# Fitting a helical minibinder to spermidine synthase

A phenylalanine on a loop of spermidine synthase from Myxococcia offered a flat, hydrophobic landmark, and two helices of a 94-residue minibinder met around it. Each mutant below altered the binder and was compared with the best design so far. All structures and outcomes were computational predictions, not measurements.

Target sequence: MQEDQVIERVTLPDGKEMVLLRWETHIAIEVGGRPLMSSHDHGSEDELGRVVAERVADVAEPRVLIGGLGLGFTLRAALDGLPPTAQVVVAELVPAVVRWNREEHGELAGRPLDDPRVEVLVEDVGQVIRRSKQAFDAIVLDVDNGPDALVHKHNASLYMRAGLNRARLALRPGGLLAVWSAFASKTTTTLLEAVGFDVELTRASSTLPGAPRYYIWLAYRS

Starting binder: SKEKISENLREEFKELIKEADKLKKILKKMKKPKSVKERFHLHNVKKSLYNIIDKAEYKEENMSEYFDEENKKLVKELKEKLKEAKELIEEKGL

Backbone model:
């Protein structure tokens, strides 16, 4: 990427560089030279937020945890479908991402952080989950880019199972864990079921040519 | 069971190999982008490639106890294809 397209560079605690880029009216985020997300293609974020809001529609005062803020599209879509009584907690580890959503770039997703139902925690979503007991009607996670899944090195099935069980315990009975991934995974389905979730898997594609497929697991705590 | 996890992994690695091959074919045809549409297309292709790399690394680091000999062979094949795709990006200045 040429430097004249760069809006801002941020050094993350691990030393990697997060770069905010502008391409005409759109923005993109890269970390360590790797593409992470953009304002151009957000159909998966829209669908994820919409479905989550739909699935808690019968709850009088739903409380929702969203892991990761990104460019705000999942949050925006969830807020559009949630009642005024809802509480939405967003856990975003990178302070610059929160700042970008509070500044002019927040306009891209309709400034979801201005919504009074939203509380932002500058924190690892795994830590929020760990301290929560029957606290949420829905939890939303991205397993491909989530920071928690990448820190467990020696026994993946145990650590993944433990993490999924912590998420289950953080949910109220009947609550929903929504998990997003770019890849089909029978292992993910098997682990969710083994922990005790009732699982529905959906498959969707971006409308853009050459764009990757994505999958959403909807896992219900009984 | 351990055997069921090992079988699921073989299927997942085969799918990742198939996706890596698709990305290599796309990259071979790509030129440096000249429009916003082409820039986002490249962005998505690169994002897909790095997602496969990260998934493969995660499985090696965290699930290798479930790797039978076929899984080890598939992982080696996948890593070679991913290396070739990264080399295409570098060589083309993408």
């Amino acid at each position: 990427m040429q430097e004249d397209q760069v809006i801002e560079r941020v050094t993350l605690p691990d030393g990697k560089e997060m770069v905010l880029l502008r391409w005409e009216t759109h923005i993109a985020i890269e970390v360590g030279g790797r593409p992470l997300m953009s304002s151009h293609d957000h159909g998966s974020e829209d669908e994820l937020g919409r479905v989550v809001a739909e699935r808690v529609a019968d709850v009088a005062e739903p409380r929702v945890l969203i892991g990761g803020l990104g460019l705000g599209f999942t949050l925006r879509a969830a807020l559009d479908g949630l009642p005024p009584t809802a509480q939405v907690v967003v856990a975003e580890l990178v302070p610059a991402v929160v700042r970008w959503n509070r500044e002019e770039h927040g306009e891209l997703a309709g400034r979801p952080l201005d919504d009074p139902r939203v509380e932002v925690l500058v924190e690892d979503v795994g830590q929020v989950i760990r301290r929560s007991k029957q606290a949420f009607d829905a939890i939303v996670l991205d397993v491909d880019n989530g920071p928690d899944a990448l820190v467990h090195k020696h026994n993946a099935s145990l650590y993944m199972r433990a993490g999924l069980n912590r998420a289950r315990l953080a949910l109220r009975p009947g609550g929903l864990l929504a998990v997003w991934s770019a890849f089909a995974s029978k292992t993910t389905t098997t682990l969710l079921e083994a922990v005790g979730f009732d699982v529905e898997l959906t498959r969707a594609s971006s409308t853009l040519p050459g764009a990757p497929r994505y999958y959403i697991w909807l896992a219900y705590r009984s | 069971s351990k055997e069921k996890i090992s079988e699921n992994l073989r299927e997942e690695f085969k799918e990742l190999i198939k996706e890596a091959d698709k990305l290599k074919k796309i990259l071979k045809k790509m030129k440096k982008p000249k429009s916003v549409k082409e820039r986002f297309h490249l962005h998505n292709v690169k994002k897909s490639l790095y997602n496969i790399i990260d998934k493969a690394e995660y499985k090696e680091e965290n699930m290798s106890e479930y790797f039978d000999e076929e899984n080890k062979k598939l992982v080696k094949e996948l890593k070679e294809k991913l290396k070739e795709a990264k080399e295409l990006i570098e060589e083309k200045g993408l």

That phenylalanine was the target's F183. Binder helix 1 ran past it alongside target S185, K186 and T187, while helix 2 reached across to target W23, R34 and P35.

## Around the target's F183 and K186

The first mutant was E11R+S48L. In helix 1, E11 formed a salt bridge with target K186, and in helix 2, S48 grazed target F183 and P212. Against the starting design, predicted binding was worse. R11 found no steady partner, L48 rested on P212, and the binder shifted its pose. Either the charge reversal or the added bulk could have been responsible, and neither was kept.

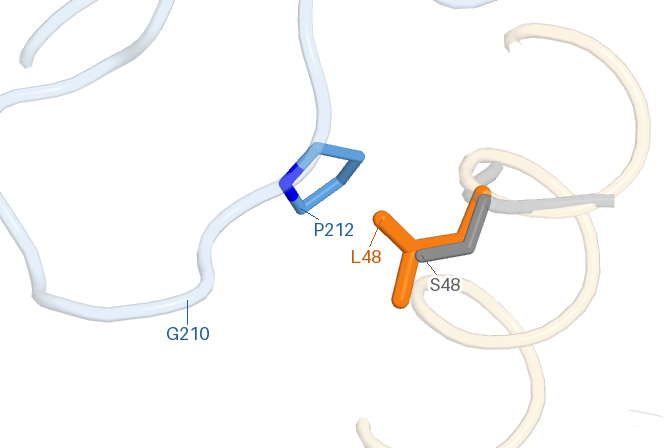
S48L near target G210 and P212, with the old binder laid onto the new pose, the old side chain gray, the new one orange and target residues blue. The close-ups each come from a single predicted structure, whose polar contacts are dashed; only those that persist from model to model count as bonds in the text.

N8A trimmed a helix 1 asparagine that lay against target K186. The mutant's predicted affinity increased greatly. A8 touched both K186 and T187, and binder L9, E19 and H43 gained contacts with target T187, F183 and M37, respectively, although binder E12 lost its hydrogen bond to the K186 backbone. A smaller side chain probably let the helix settle more snugly. N8A was carried forward.

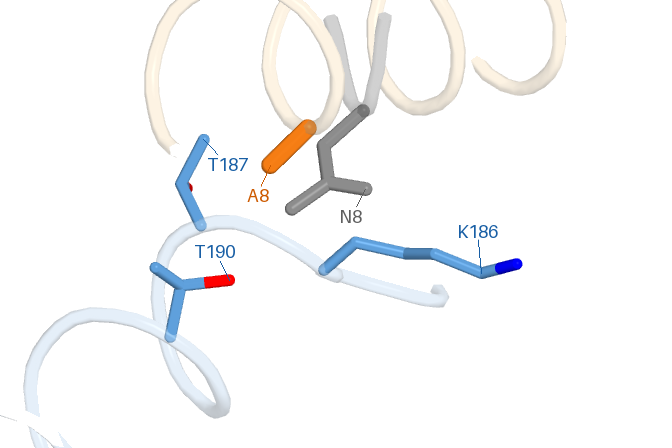
N8A beside target K186, T187 and T190.

One turn along, E12D shortened a glutamate that hydrogen-bonded to target S185 and T187, including the T187 backbone. Scoring suggested better binding. D12 preserved those bonds and added one to the backbone of target K186. Binder E15 reached target A184 and binder K59 bonded to T187, while binder N51 lost touch with target D144. Aspartate is well suited to accepting hydrogen bonds at the start of a helix, which may explain its advantage where this target helix began. E12D joined N8A.

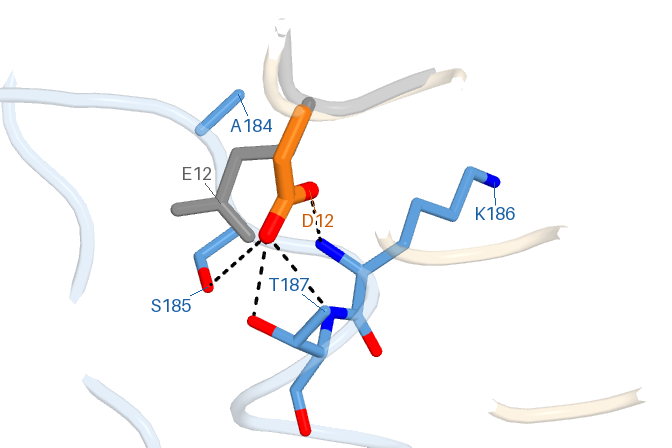
E12D with target A184, S185, K186 and T187.

E11D applied the same shortening next door, where E11 now simply leaned on target K186. The mutant was predicted to bind about equally well. D11 made a salt bridge with K186, and binder N51 regained target D144, but an exposed charge pair may have been worth little in competition with water. E11 stayed.

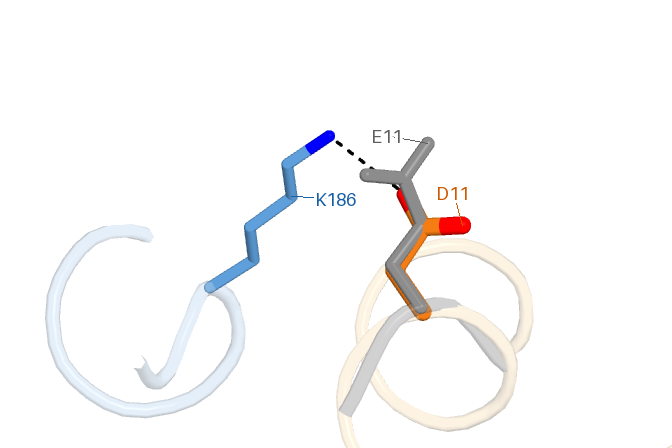
E11D next to target K186.

A8G removed the methyl group that touched target K186 and T187. Computed affinity was maintained. Glycine only brushed those residues, suggesting that alanine's earlier benefit came more from removing asparagine than from the methyl's own contacts. A8 was retained.

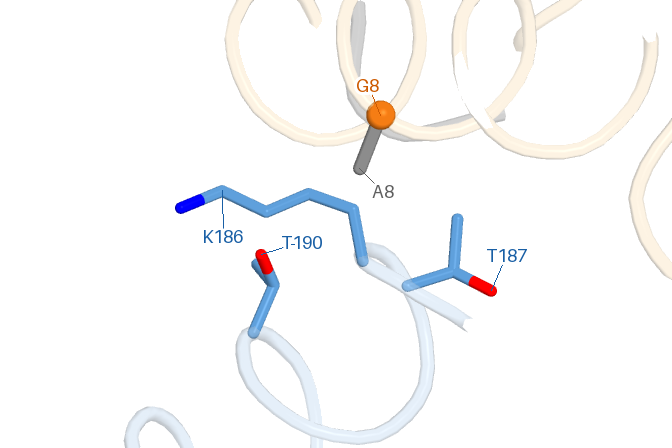
A8G facing target K186, T187 and T190.

## Helix 2 along the target's W23 and R34

R39A cut back an arginine that formed a salt bridge with target D4 and lay against E3 and W23. Relative to the best design so far, the prediction was equivalent. A39 held on to W23 alone, so the reach toward the target's acidic N-terminus appeared dispensable. The replacement was not adopted.

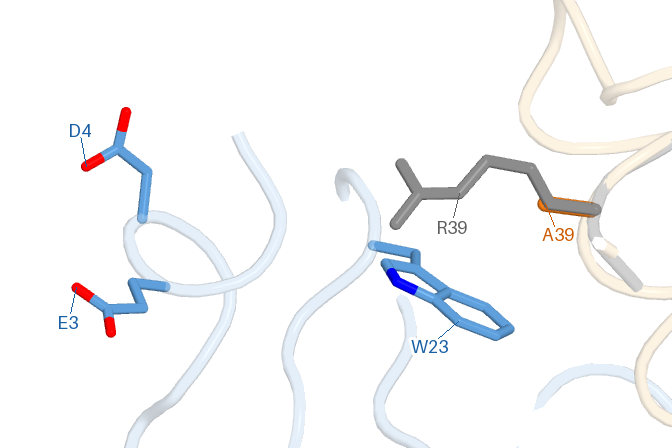
R39A with target E3, D4 and W23.

V36I slightly enlarged a valine that contacted target E24. Modelled affinity was maintained. I36 touched target W23 as well as E24, and binder N51 again met target D144. The extra carbon may have been too peripheral to matter, and V36 remained.

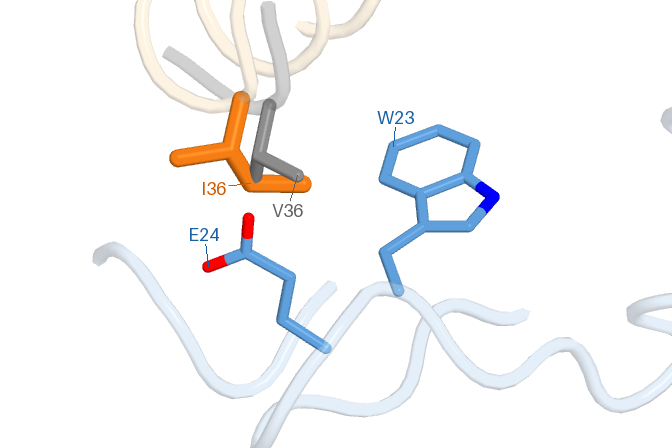
V36I beside target W23 and E24.

Y50F took the hydroxyl off a tyrosine resting against target R34. Scoring pointed to unchanged binding. F50 stayed against R34 and hydrogen-bonded to it through its own backbone, so the hydroxyl seemed unnecessary. The design kept Y50.

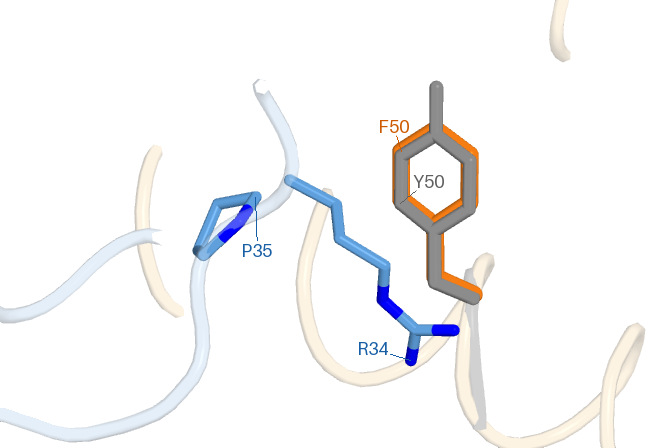
Y50F near target R34 and P35.

## Helix 1 along the target's K186 and T190

E11K put a positive charge in place of the glutamate touching target K186. The mutant was expected to bind about as well as the best design so far. K11 still touched K186, binder D12 also came against it, and binder D54 gained a salt bridge with target K153. Charge at position 11 apparently mattered little, casting more suspicion on S48L in the first mutant. E11K was set aside.

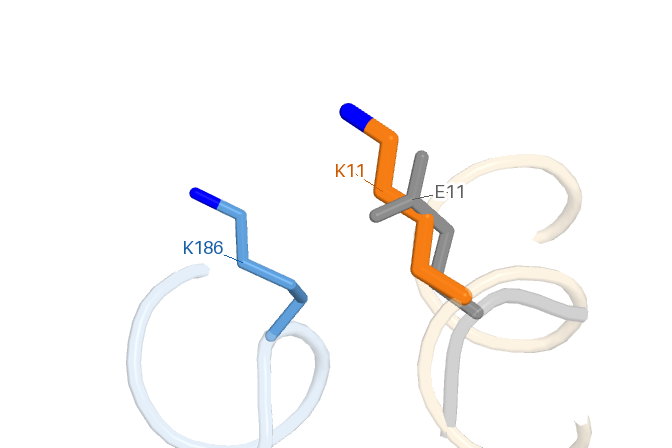
E11K next to target K186.

K4N replaced a lysine near the start of helix 1 that contacted target T190. Predicted affinity held steady. N4 had no lasting contact with the target, implying that the lysine's contribution was small. K4 stayed.

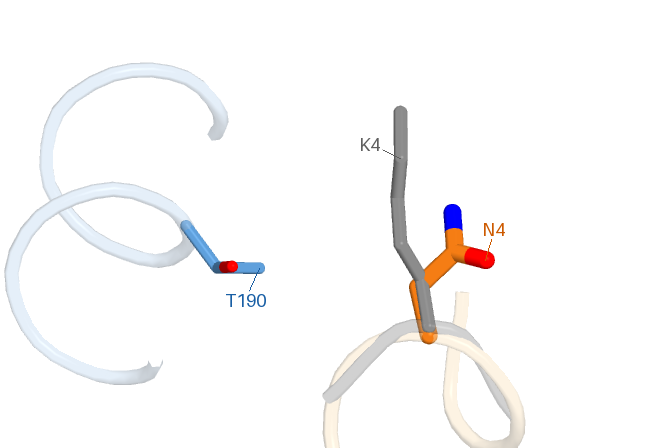
K4N near target T190.

## Helix 2 from the target's strands to M160

H43F+N51L exchanged polar side chains for hydrophobic ones. H43 sat against target W23, P35 and M37, while N51 hydrogen-bonded to target N145 and touched F183. Compared with the best design so far, predicted binding was better.

F43 kept the histidine's partners and added target A28 and S38, while L51 traded the asparagine's partners for target D144 and P212. The binder also engaged more of the loop holding P212: its L23 met target G210, its H41 bonded to the backbone of target P209, and its N44 touched target A211. Fuller packing and a closer fit to the loop plausibly helped, though neither replacement was tested alone. Both were carried forward.

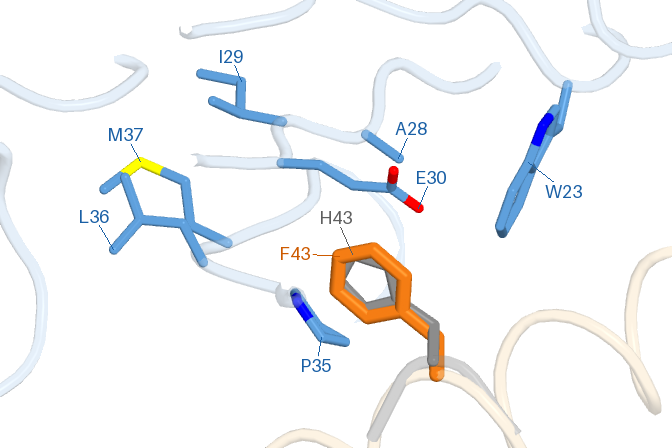
H43F among target W23, A28, I29, E30, P35, L36 and M37.

Farther along helix 2, N62I changed an asparagine that only skimmed target K153, H154, A156 and M160. The mutant's computed affinity was maintained. I62 settled onto A156 and M160, but binder Y58 lost M160, so one contact may merely have displaced another. N62 remained.

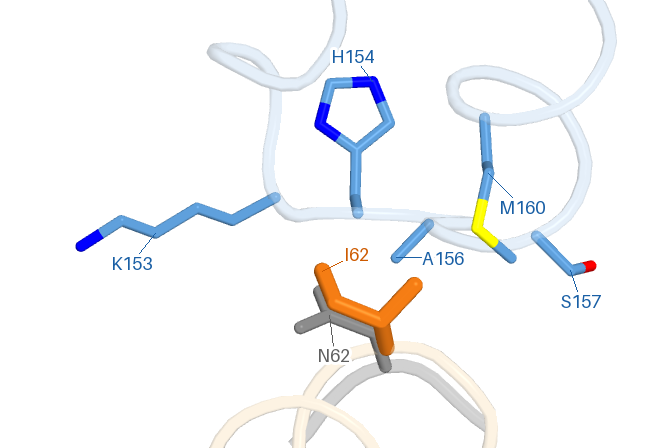
N62I with target K153, H154, A156, S157 and M160.

## The target's loops and their neighbours

E15Y+R39Q altered both helices. E15 touched target A184, while R39 paired with target D4 and lay against W23. Scoring suggested no real change in binding. Y15 contacted target F183 and A184 and bonded to the A184 backbone, whereas Q39 kept only W23. Binder D12 shifted its packing from target T187 to K186. The tyrosine's added contacts brought no evident benefit, and the pair was dropped.

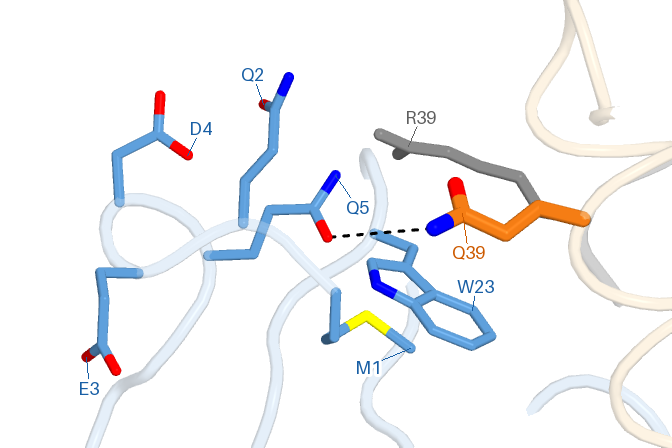
R39Q near target M1, Q2, E3, D4, Q5 and W23.

N44P+S48I changed the middle of helix 2. N44 hydrogen-bonded to target D41 and touched A211, while S48 bonded to the backbone of target G210 and touched P212. This mutant was predicted to bind more weakly.

Both hydrogen bonds disappeared: P44 had no stable partner, and I48 lay on target F183, as did binder L51. Binder L23 lost target G210, and binder F40 lost target S38 and H40. Proline may have distorted the helix, and isoleucine, like leucine earlier, may have been too bulky beside the loop. Their effects could not be separated, and neither was kept.

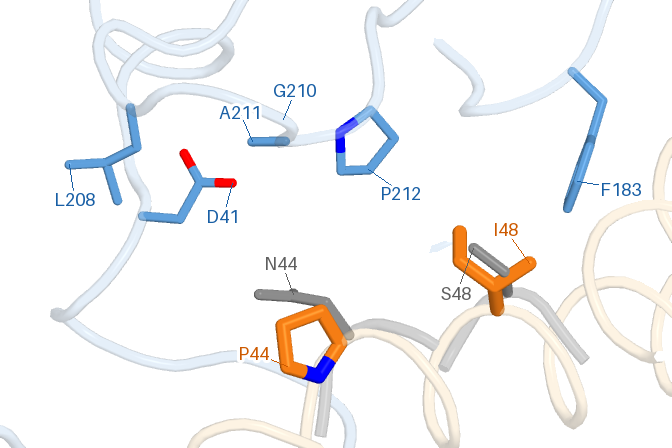
N44P+S48I with target D41, F183, L208, G210, A211 and P212.

## The target's K186, P35 and W23 surfaces

E11Q neutralized the glutamate lying against target K186. Modelled affinity was unchanged. Q11 made the same contact, reinforcing the impression that this position needed no particular charge. E11 was retained.

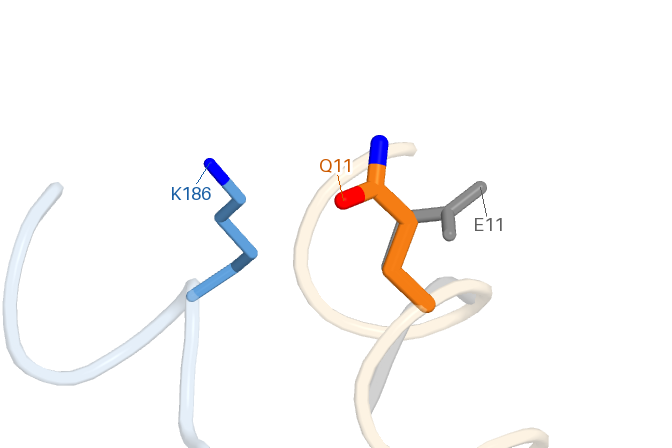
E11Q next to target K186.

A8I+K46M enlarged the alanine facing target K186 and T187 and removed the charge from a side chain touching target P35. Against the best design so far, the prediction was worse. M46 still touched P35, and I8 extended its contacts to target T190. However, binder K4 lost T190, binder L23 lost target G210, and binder H41 lost its bond to the target's P209 backbone. Bulk at position 8 may have wedged the binder out of place, consistent with the results for alanine and glycine, although K46M could have contributed. Both were discarded.

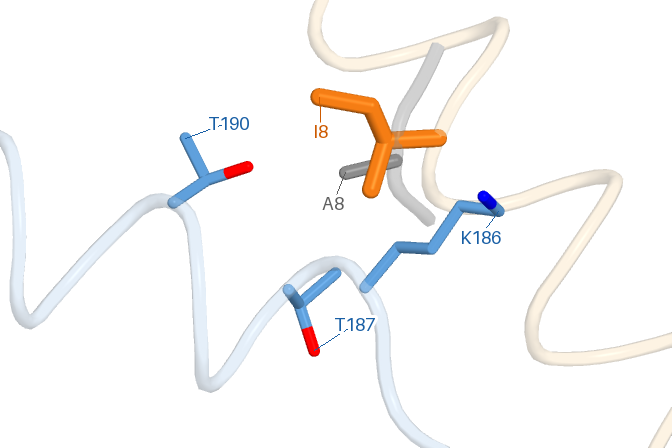
A8I facing target K186, T187 and T190.

R39K swapped one positive side chain for another where arginine paired with target D4 and touched W23. Predicted affinity was maintained. Lysine reproduced both contacts at what appeared to be a tolerant position, and R39 stayed.

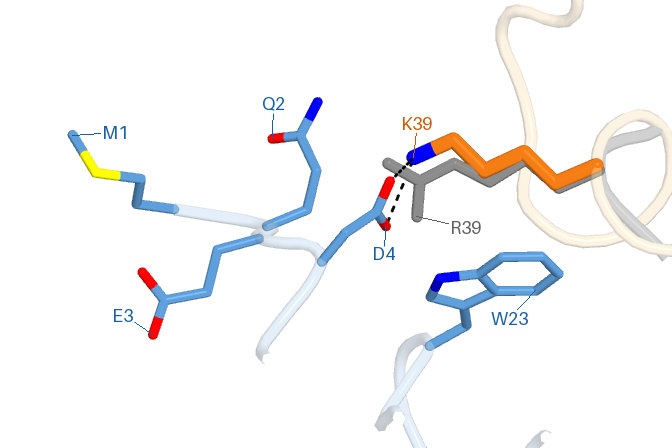
R39K near target M1, Q2, E3, D4 and W23.

## What this target wants from a binder

The best design overall was N8A+E12D+H43F+N51L. It was predicted to bind far better than the starting design, with a confidently modelled interface.

Final binder: SKEKISEALREDFKELIKEADKLKKILKKMKKPKSVKERFHLFNVKKSLYLIIDKAEYKEENMSEYFDEENKKLVKELKEKLKEAKELIEEKGL

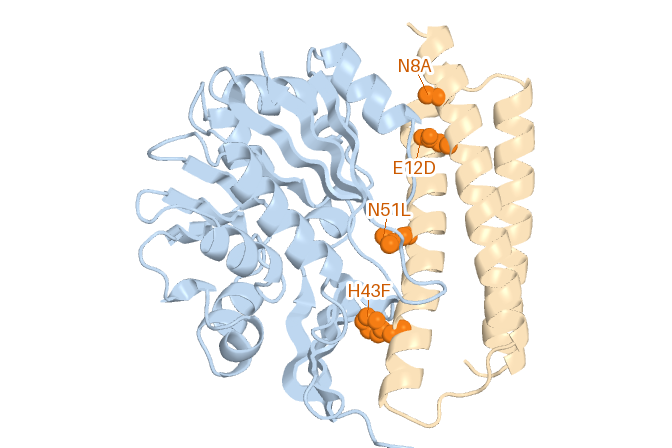
The whole final complex, with the target pale blue, the binder pale orange and side chains that differ from the start as orange spheres.

On binder helix 1, the predictions favored a small residue at position 8 and an aspartate at 12, hydrogen-bonded to the target's S185 to T187 stretch. On helix 2, they favored phenylalanine at 43 together with leucine at 51, the former against target W23, P35 and M37 and the latter against D144 and P212. Binder L16, I52 and K55 surrounded target F183, though they were never varied.

The predictions also favored keeping the small hydrogen-bonding residues N44 and S48 beside the target's P209 to P212 loop. They argued against bulk at binder positions 8 and 48 and proline at 44, with the caveat that each of those warnings came from paired replacements. Binder positions 4, 11, 36, 39, 50 and 62 tolerated the single replacements tried without improving. An extra salt bridge or contact at those sites seemed to count for less than a close fit of both helices against the target.